Learning from Changes to a Minibinder for a DUF3168 Protein

The target is a DUF3168 domain-containing protein from Micrococcaceae, and the binder is a minibinder of 86 residues.

Target sequence: MTISTAQTRQGITDALTGIHPNVTIYTGTVPETVPSWGTHIKPYIGLWVTTSSDDPFARAVSGLADVDAVRISVQTQIVAADEVGVYQLADLVRELLTNRRIGTGVILPDTFQQENAYILTDTSVIPSRPYLPLMWTIETQ

Starting binder sequence: SDAERSERLHREIDRVARRVAREHGIPPSNVRIFIAIQYPNRIIVQVLYRDPDGEIRVIHFQLPRDPDGNSFDADELARRLREALQ

Structure prediction before any mutation:
Amino acid sequence: MTISTAQTRQGITDALTGIHPNVTIYTGTVPETVPSWGTHIKPYIGLWVTTSSDDPFARAVSGLADVDAVRISVQTQIVAADEVGVYQLADLVRELLTNRRIGTGVILPDTFQQENAYILTDTSVIPSRPYLPLMWTIETQ
Amino acid sequence: SDAERSERLHREIDRVARRVAREHGIPPSNVRIFIAIQYPNRIIVQVLYRDPDGEIRVIHFQLPRDPDGNSFDADELARRLREALQ
């Protein structure tokens, strides 16, 4: 039995919903106006779940399940009003997601990406928003 | 749905970016592509990679997004990546 991107998205959304009462989870388009305390945005997490481009498993026409063919990638974009807020939220997300079971899979950090991640600035909005991309993989058993 | 549309765009961007990286001697294992933030009219894309000299590089930029559709300018993505990877 393999896990779908929809089930993964929902499972992670559910897990993150309890992380903090003032944090919004976006699973699609992020509006330009987000919840805020005056001029400071409230923290939020962008969540996107994809499969490998060479993964034919999503076309389970024959009903076959192939664990080795399923590679699910998870992206969490950690956004807050300032860098301290970004790091604080990122710590909570890492605590919550690392080694978490989702269906038949386990969420693992993408260590190559996460060891090289640093806060970037989105200048396409005013005021600019610091964000930290964190990538994860789902390892199925 | 909006989530599925966004994830489909991510897969398409990922496919193009990995192809361009491969053309420049960067194997898929050394590339990570993010759709940093998907706004209604634009996508912020980040590419983290290890170049052939072993150095970690990060580039990020904006791509226009068609408000009525689920498309992005693949030629512009490839152009931006080729310029960064030369």
């Amino acid at each position: 039995m393999t896990i779908s991107t929809a089930q993964t998205r929902q499972g992670i959304t559910d897990a993150l919903t309890g992380i903090h009462p003032n944090v919004t989870i976006y699973t699609g388009t992020v509006p330009e106006t987000v919840p805020s305390w005056g001029t400071h945005i409230k923290p939020y997490i962008g969540l996107w779940v994809t499969t490998s481009s060479d993964d034919p498993f999503a076309r389970a026409v024959s009903g076959l399940a192939d664990v080795d063919a399923v590679r699910i990638s998870v992206q969490t974009q950690i956004v807050a009003a300032d860098e301290v807020g970004v790091y604080q939220l990122a710590d909570l997300v890492r605590e919550l997601l690392t080694n978490r079971r989702i269906g038949t899979g386990v969420i693992l950090p993408d260590t190559f990406q996460q060891e090289n991640a640093y806060i970037l600035t989105d200048t396409s909005v005013i005021p600019s928003r610091p964000y930290l991309p964190l990538m994860w993989t789902i390892e199925t058993q | 749905s909006d989530a599925e549309r966004s994830e489909r765009l991510h897969r398409e961007i990922d496919r193009v970016a990995r192809r361009v990286a491969r053309e420049h001697g960067i194997p898929p294992s050394n590339v990570r592509i993010f759709i940093a933030i998907q706004y209604p009219n634009r996508i912020i894309v980040q590419v983290l990679y290890r170049d052939p000299d072993g150095e970690i590089r990060v580039i990020h930029f904006q791509l226009p997004r068609d408000p009525d559709g689920n498309s992005f300018d693949a030629d512009e993505l490839a152009r931006r990546l080729r310029e960064a990877l030369q």

Nothing here has been measured in a laboratory: the structures are computed, and each verdict rests on how favorably a structure prediction model rates the interface.

The first candidate alters the incumbent, which for now is the starting design, with S6H and Q38M. S6, on the binder's first helix, rests against the target's G28. Q38, on the first strand, lies against the target's W48 and shares a backbone-to-backbone hydrogen bond with V30. The candidate is a poorer predicted binder, so the incumbent stays. H6 now reaches W48 instead of G28, while M38 keeps the V30 bond but trades W48 for G28 and T29. Perhaps a nonpolar side chain is a weak match for the polar surroundings of T29, though the two changes cannot be separated.

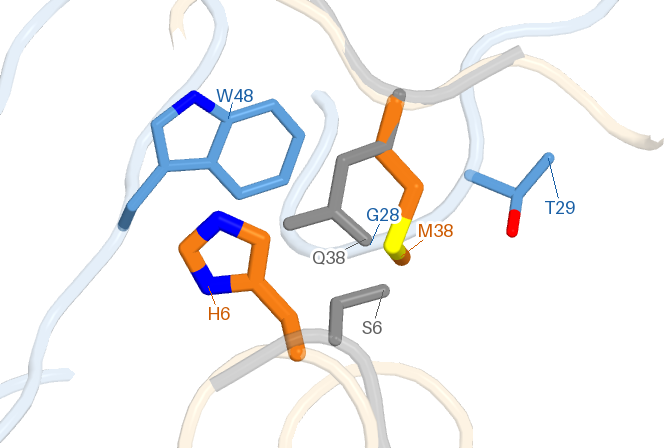
Close-up of S6H and Q38M, with the old side chains gray, the new ones orange, and the target's G28, T29 and W48 blue. Only one of the repeated predictions is pictured each time, with dashes for its possible hydrogen bonds; the discussion ignores those that don't recur across predictions.

The next candidate carries S6Q, R15Y and Q62H. S6 touches the target's G28, R15 on the same helix has no lasting contact, and Q62 on the third strand only grazes S124. As a predicted binder this one is about equal to the incumbent, which is kept. Q6 still meets G28 and adds a hydrogen bond to T29, Y15 remains without a contact, and H62 grazes D122 as well as S124. The longer polar side chain at position 6 appears to be tolerated, but its extra bond brings no visible gain.

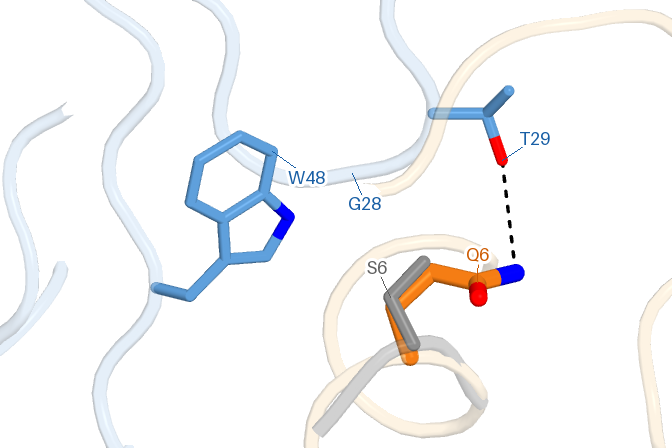
Close-up of S6Q, with the old side chain gray, the new one orange, and the target's G28, T29 and W48 blue.

F34L and Q46M come next. F34, on the first strand, sits against the target's Q75, P133 and M135; Q46, on the second, meets L120 and P133. The candidate and the incumbent are level in predicted binding, and neither change is carried forward. L34 keeps all three contacts and adds Q113, and M46 keeps both of its own. A likely reason is that leucine preserves the nonpolar character of position 34.

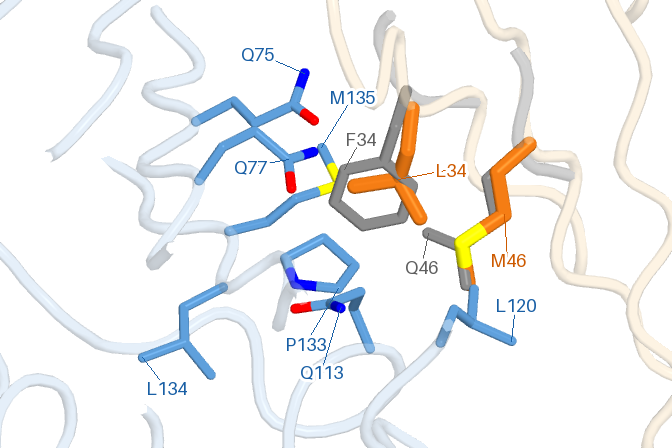
Close-up of F34L and Q46M, with the old side chains gray, the new ones orange, and the target's Q75, Q77, Q113, L120, P133, L134 and M135 blue.

Another candidate combines S6Q, E7V and R42Y. S6 touches G28. E7, on the first helix, forms a salt bridge with the target's R9, hydrogen-bonds to the backbone of V49, and lies against W48, V49 and T50. R42, on the second strand, forms a salt bridge with E32 and hydrogen-bonds to S124. This is a far poorer predicted binder, and the incumbent is unchanged. V7 touches only T50, Q6 moves to W48, and Y42 holds S124 but loses E32. Valine has no charge to pair with R9, and tyrosine none to pair with E32; either loss, or both, may contribute.

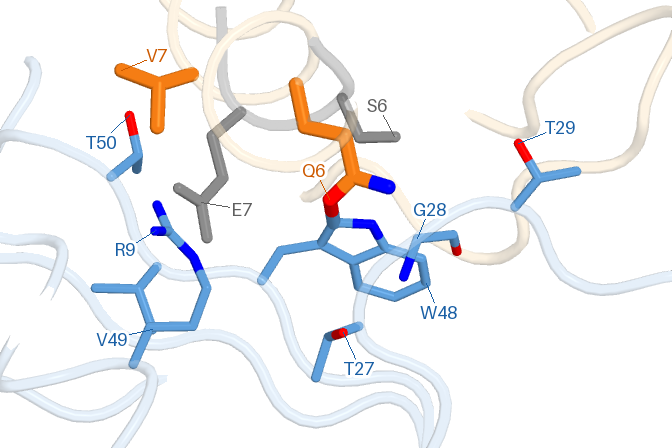
Close-up of S6Q and E7V, with the old side chains gray, the new ones orange, and the target's R9, T27, G28, T29, W48, V49 and T50 blue.

R11Y and V31K are then tried together. R11, on the first helix, touches the target's T50, and V31, at the first strand, grazes F112. The candidate is neither better nor poorer as a predicted binder, and the incumbent stands. Y11 shifts to T51, while K31 has no lasting contact. Both original residues have little contact to lose, which may be why the result hardly moves.

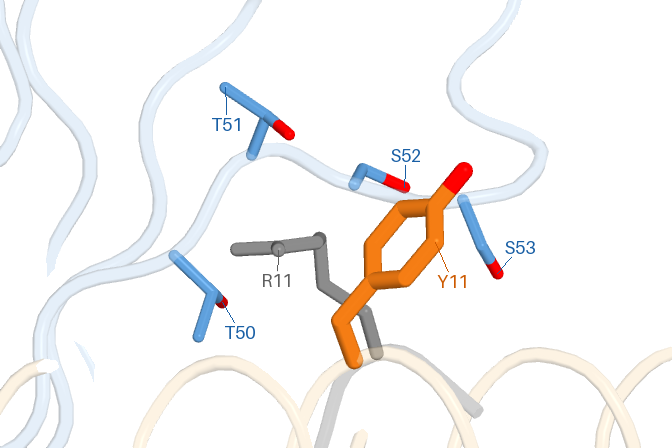
Close-up of R11Y, with the old side chain gray, the new one orange, and the target's T50, T51, S52 and S53 blue.

Position 11 changes again in a candidate with R11E, N41F and R50D. R11 touches T50, N41 in a loop grazes the target's E32, and R50 on the second strand rests against F112. Predicted binding is again about the same, and the incumbent is retained. E11 keeps T50 and gains hydrogen bonds to T51, including its backbone; F41 has no lasting contact, and D50 still meets F112. The contacts do not show why the new bonds bring no advantage.

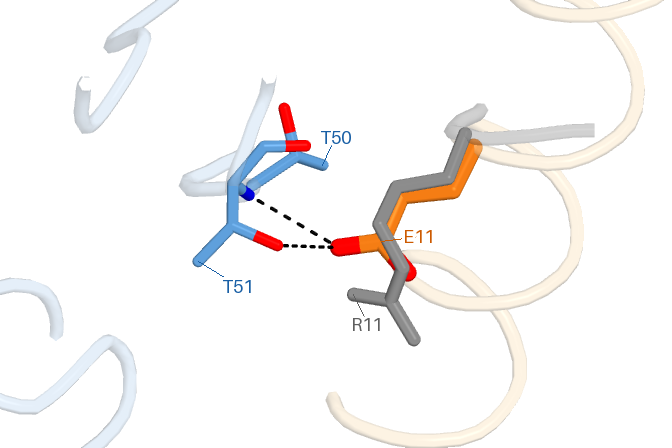
Close-up of R11E, with the old side chain gray, the new one orange, and the target's T50 and T51 blue.

The following candidate has H10T, R11M and F34I. H10, on the first helix, touches the target's T50 and Q75 and hydrogen-bonds to Q75; R11 touches T50; F34 meets Q75, P133 and M135. It matches the incumbent as a predicted binder without replacing it. T10 and M11 both keep T50, but the bond to Q75 is gone. I34 holds P133 and M135 and exchanges Q75 for Q113. Isoleucine, like leucine, keeps position 34 nonpolar, which may help to explain the steady result.

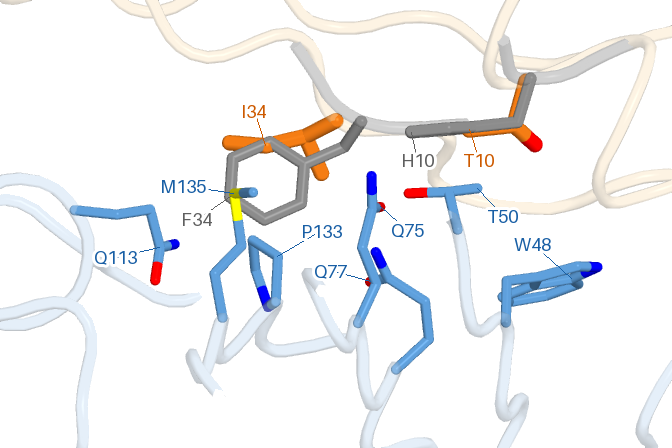
Close-up of H10T and F34I, with the old side chains gray, the new ones orange, and the target's W48, T50, Q75, Q77, Q113, P133 and M135 blue.

I33F, R42Y and L48F make up the next candidate. I33, on the first strand, hydrogen-bonds to the target's Q75 through its backbone. R42 bridges to E32 and bonds to S124, and L48, on the second strand, lies against F112, Q113 and N116. The result is a poorer predicted binder, and none of the changes is kept. F33 retains its backbone bond, Y42 again loses E32 but not S124, and F48 gives up F112 and N116 for A117 and P133. Phenylalanine may be too large for the place leucine occupies, though the loss of charge at 42 could matter as well.

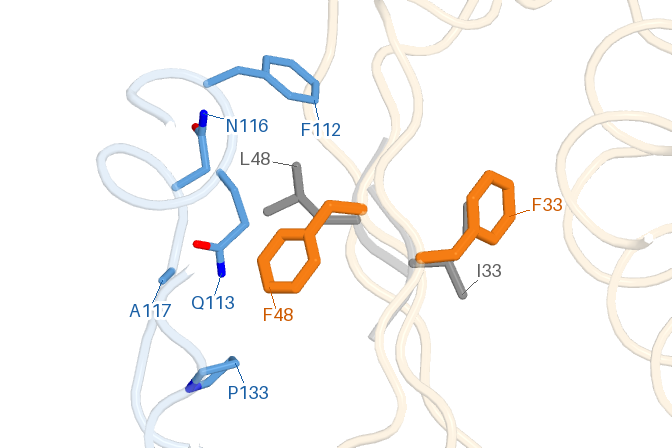
Close-up of I33F and L48F, with the old side chains gray, the new ones orange, and the target's F112, Q113, N116, A117 and P133 blue.

A3S, E7Q and L48V follow. A3, near the start of the first helix, touches the target's R9 and T27; E7 has its salt bridge with R9; L48 meets F112, Q113 and N116. This too is a poorer predicted binder, and the incumbent remains. S3 gains hydrogen bonds to T27 but loses R9. Q7 still touches R9 and W48 and bonds to the backbones of T27 and V49, yet without a charge it cannot form the salt bridge. V48, a smaller side chain, has no lasting contact. Any of these losses could be responsible.

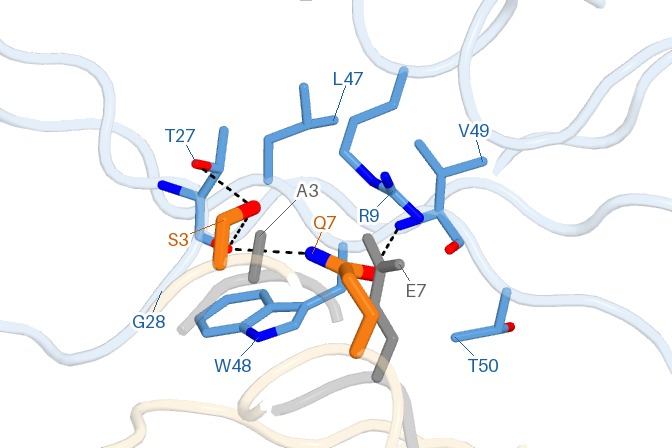
Close-up of A3S and E7Q, with the old side chains gray, the new ones orange, and the target's R9, T27, G28, L47, W48, V49 and T50 blue.

D2R, S29Q and Q46I are introduced next. D2, at the start of the first helix, touches the target's G28 and T29 and hydrogen-bonds to T29; S29, in a loop, grazes F112; Q46 touches L120 and P133. Predicted binding stays level with the incumbent, which is kept. R2 has no lasting contact, Q29 still grazes F112, and I46 meets L120 and Y131. S6 gains a hydrogen bond to W48, which might offset part of what is lost at position 2.

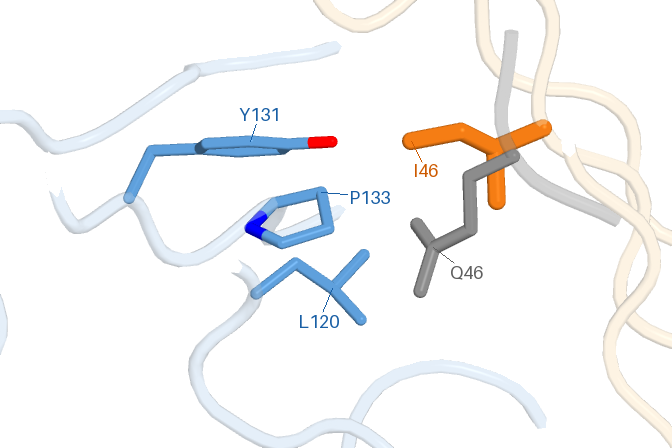
Close-up of Q46I, with the old side chain gray, the new one orange, and the target's L120, Y131 and P133 blue.

The next candidate holds E7W, F34V and Y39I. E7 pairs with the target's R9, and F34 meets Q75, P133 and M135. Y39, on the first strand, touches V30, E32, D122 and V125 and hydrogen-bonds to D122. The candidate is a poorer predicted binder and is set aside. W7 touches only T50, V34 loses Q75, and I39 merely grazes its neighbors. Tryptophan cannot replace the charge of E7, nor can isoleucine's side chain form a hydrogen bond with D122.

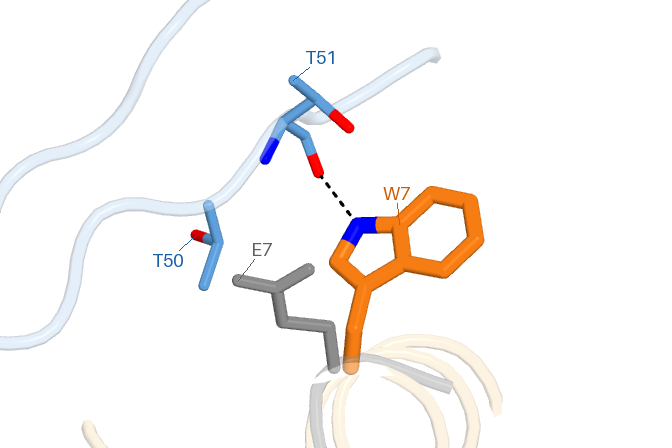
Close-up of E7W, with the old binder laid onto the new pose, the old side chain gray, the new one orange, and the target's T50 and T51 blue.

E7F, R42Y and Q62S are changed together. E7 and R42 form salt bridges with the target's R9 and E32, respectively, and Q62 grazes S124. The incumbent stays, because this is a poorer predicted binder. F7 touches T5, T50 and T51, Y42 keeps only its S124 contacts, and S62 has no lasting one. As with the other uncharged residues at position 7, the missing partner for R9 is a plausible cause, but R42Y may share in it.

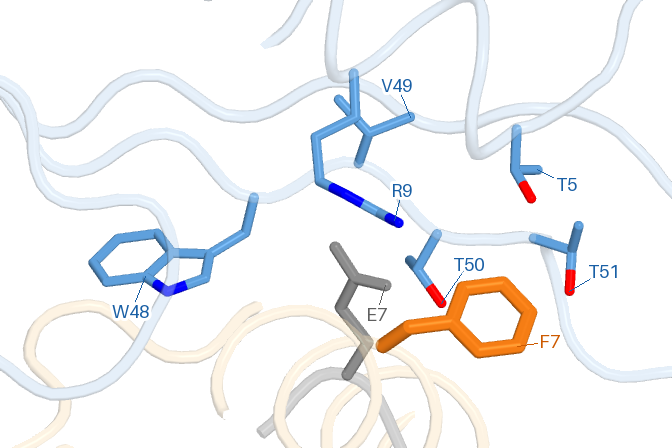
Close-up of E7F, with the old side chain gray, the new one orange, and the target's T5, R9, W48, V49, T50 and T51 blue.

A candidate with D2A and R32L is tested next. D2 bonds to the target's T29. R32, on the first strand, forms a salt bridge with D110 and lies against F112, Q113 and M135. It proves a poorer predicted binder, and the incumbent holds. A2 has no lasting contact, while L32 keeps F112 and Q113 but loses D110 and M135. D2R also emptied position 2 without a net cost, so the lost charge pairing at 32 is the likelier cause, though not an isolated one.

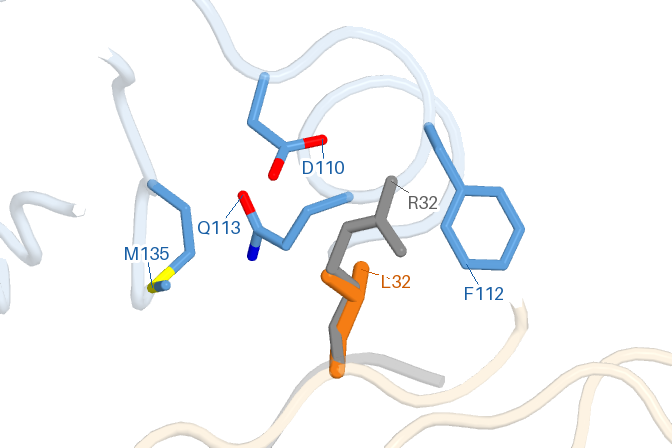
Close-up of R32L, with the old side chain gray, the new one orange, and the target's D110, F112, Q113 and M135 blue.

Q38N and I56V are paired next. Q38 touches the target's W48 and shares the backbone bond with V30; I56, on the third strand, touches F112 and N116. The pair gives a better predicted binder, so both changes are carried forward in a new incumbent. N38 keeps W48 and the V30 bond, adds T29, and hydrogen-bonds to the backbone of G28. V56 keeps both contacts. The shorter amide's new bond may account for the gain, though I56V is not tested apart from it.

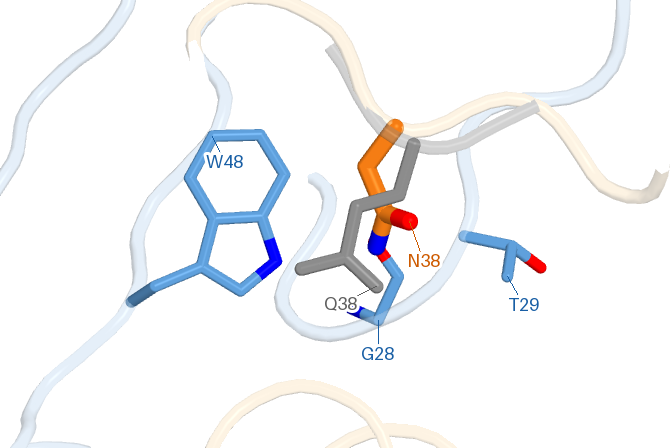
Close-up of Q38N, with the old side chain gray, the new one orange, and the target's G28, T29 and W48 blue.

From this incumbent, a candidate takes E7W, N38S and H60V. E7 still pairs with the target's R9, N38 has the contacts just described, and H60, on the third strand, grazes L120. It is a poorer predicted binder, and N38 and V56 remain in place. W7 touches R9, T27 and W48 and bonds to the backbones of T27 and L47, but has no charge for R9. S38 loses G28 and T29, and V60 grazes L120 and Y131. The losses at 7 and 38 may both count.

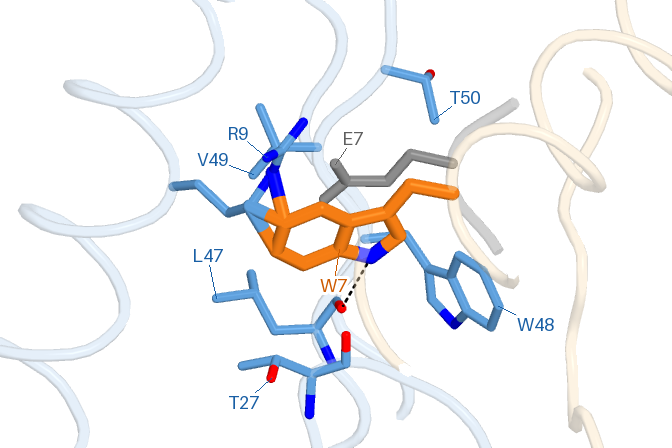
Close-up of E7W, with the old side chain gray, the new one orange, and the target's R9, T27, L47, W48, V49 and T50 blue.

S29R, F34L and I35V form another candidate. S29 grazes the target's F112, F34 meets Q75, P133 and M135, and I35, on the first strand, grazes W48 and Q75. This is a better predicted binder, and all three changes join the incumbent. R29 still grazes F112, L34 swaps P133 for Q113, and V35 gains a backbone hydrogen bond to Q75. The contacts do not settle which change matters most; F34L made no clear difference when paired with Q46M.

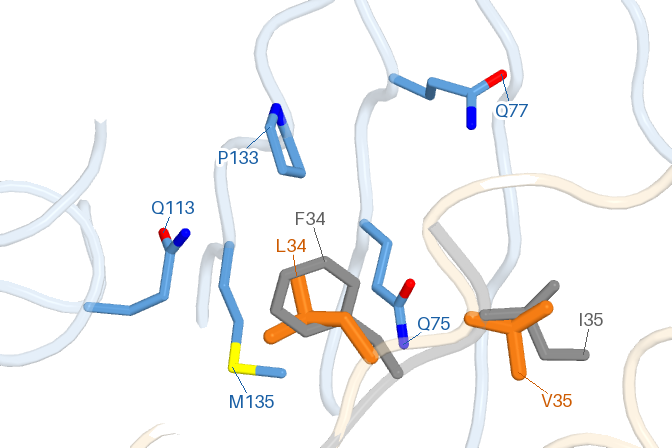
Close-up of F34L and I35V, with the old side chains gray, the new ones orange, and the target's Q75, Q77, Q113, P133 and M135 blue.

The candidate after that has R11Q, N30E and N38F. R11 grazes the target's T50 and T51, N30 in a loop grazes F112, and N38 bonds to the backbone of G28. It is a poorer predicted binder, and the incumbent is unchanged. Q11 grazes T51 and S53, and E30 still grazes F112. F38 keeps W48 and the V30 backbone bond but loses G28 and T29. Phenylalanine's side chain cannot form asparagine's hydrogen bond, which is a likely part of the loss.

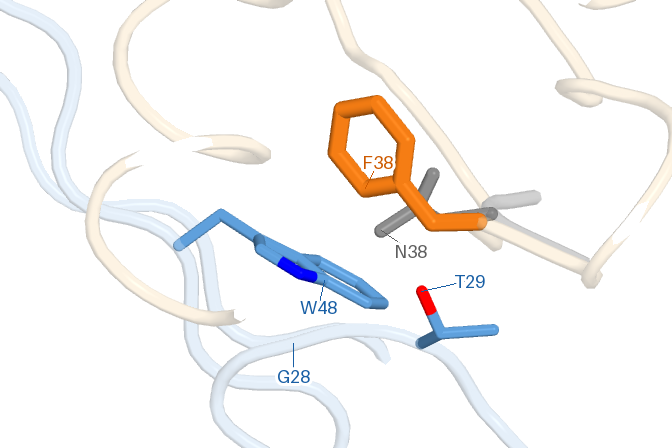
Close-up of N38F, with the old side chain gray, the new one orange, and the target's G28, T29 and W48 blue.

The best design overall is therefore the starting binder with S29R, F34L, I35V, Q38N and I56V, a better predicted binder than the start.

Final binder sequence: SDAERSERLHREIDRVARRVAREHGIPPRNVRILVAINYPNRIIVQVLYRDPDGEVRVIHFQLPRDPDGNSFDADELARRLREALQ

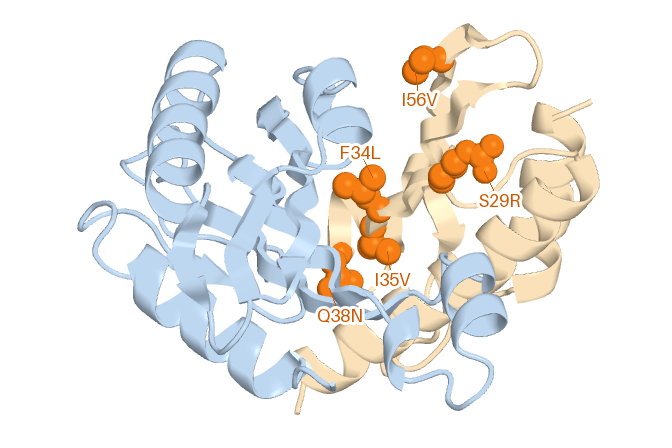
The whole final complex, with the target pale blue, the binder pale orange, and the side chains that differ from the start shown as orange spheres.

What this target wants from a binder can be stated only as what the predictions favor. On the first helix, they favor an acid at position 7, facing the target's R9 beside W48 and V49: valine, glutamine, tryptophan and phenylalanine all appear there in poorer candidates, though never alone. On the first strand, they favor a basic residue at 32 opposite D110, and asparagine at 38, where it can reach the backbone of G28; methionine, serine and phenylalanine at 38 all accompany losses. Position 34 needs a nonpolar side chain near Q113 and M135, and leucine serves well. Y39 is worth keeping for its bond to D122, on the evidence of one mixed candidate.

On the second strand, leucine at 48 suits F112, Q113 and N116, while phenylalanine and valine both coincide with poorer results. R42 also seems worth keeping, since tyrosine appears there only in poorer candidates, but other doubtful changes came with it each time. Positions 2, 11 and 46 look more forgiving. Above all, avoid removing the charges that face R9 and D110, and do not assume that a larger side chain or an extra hydrogen bond will make up for them.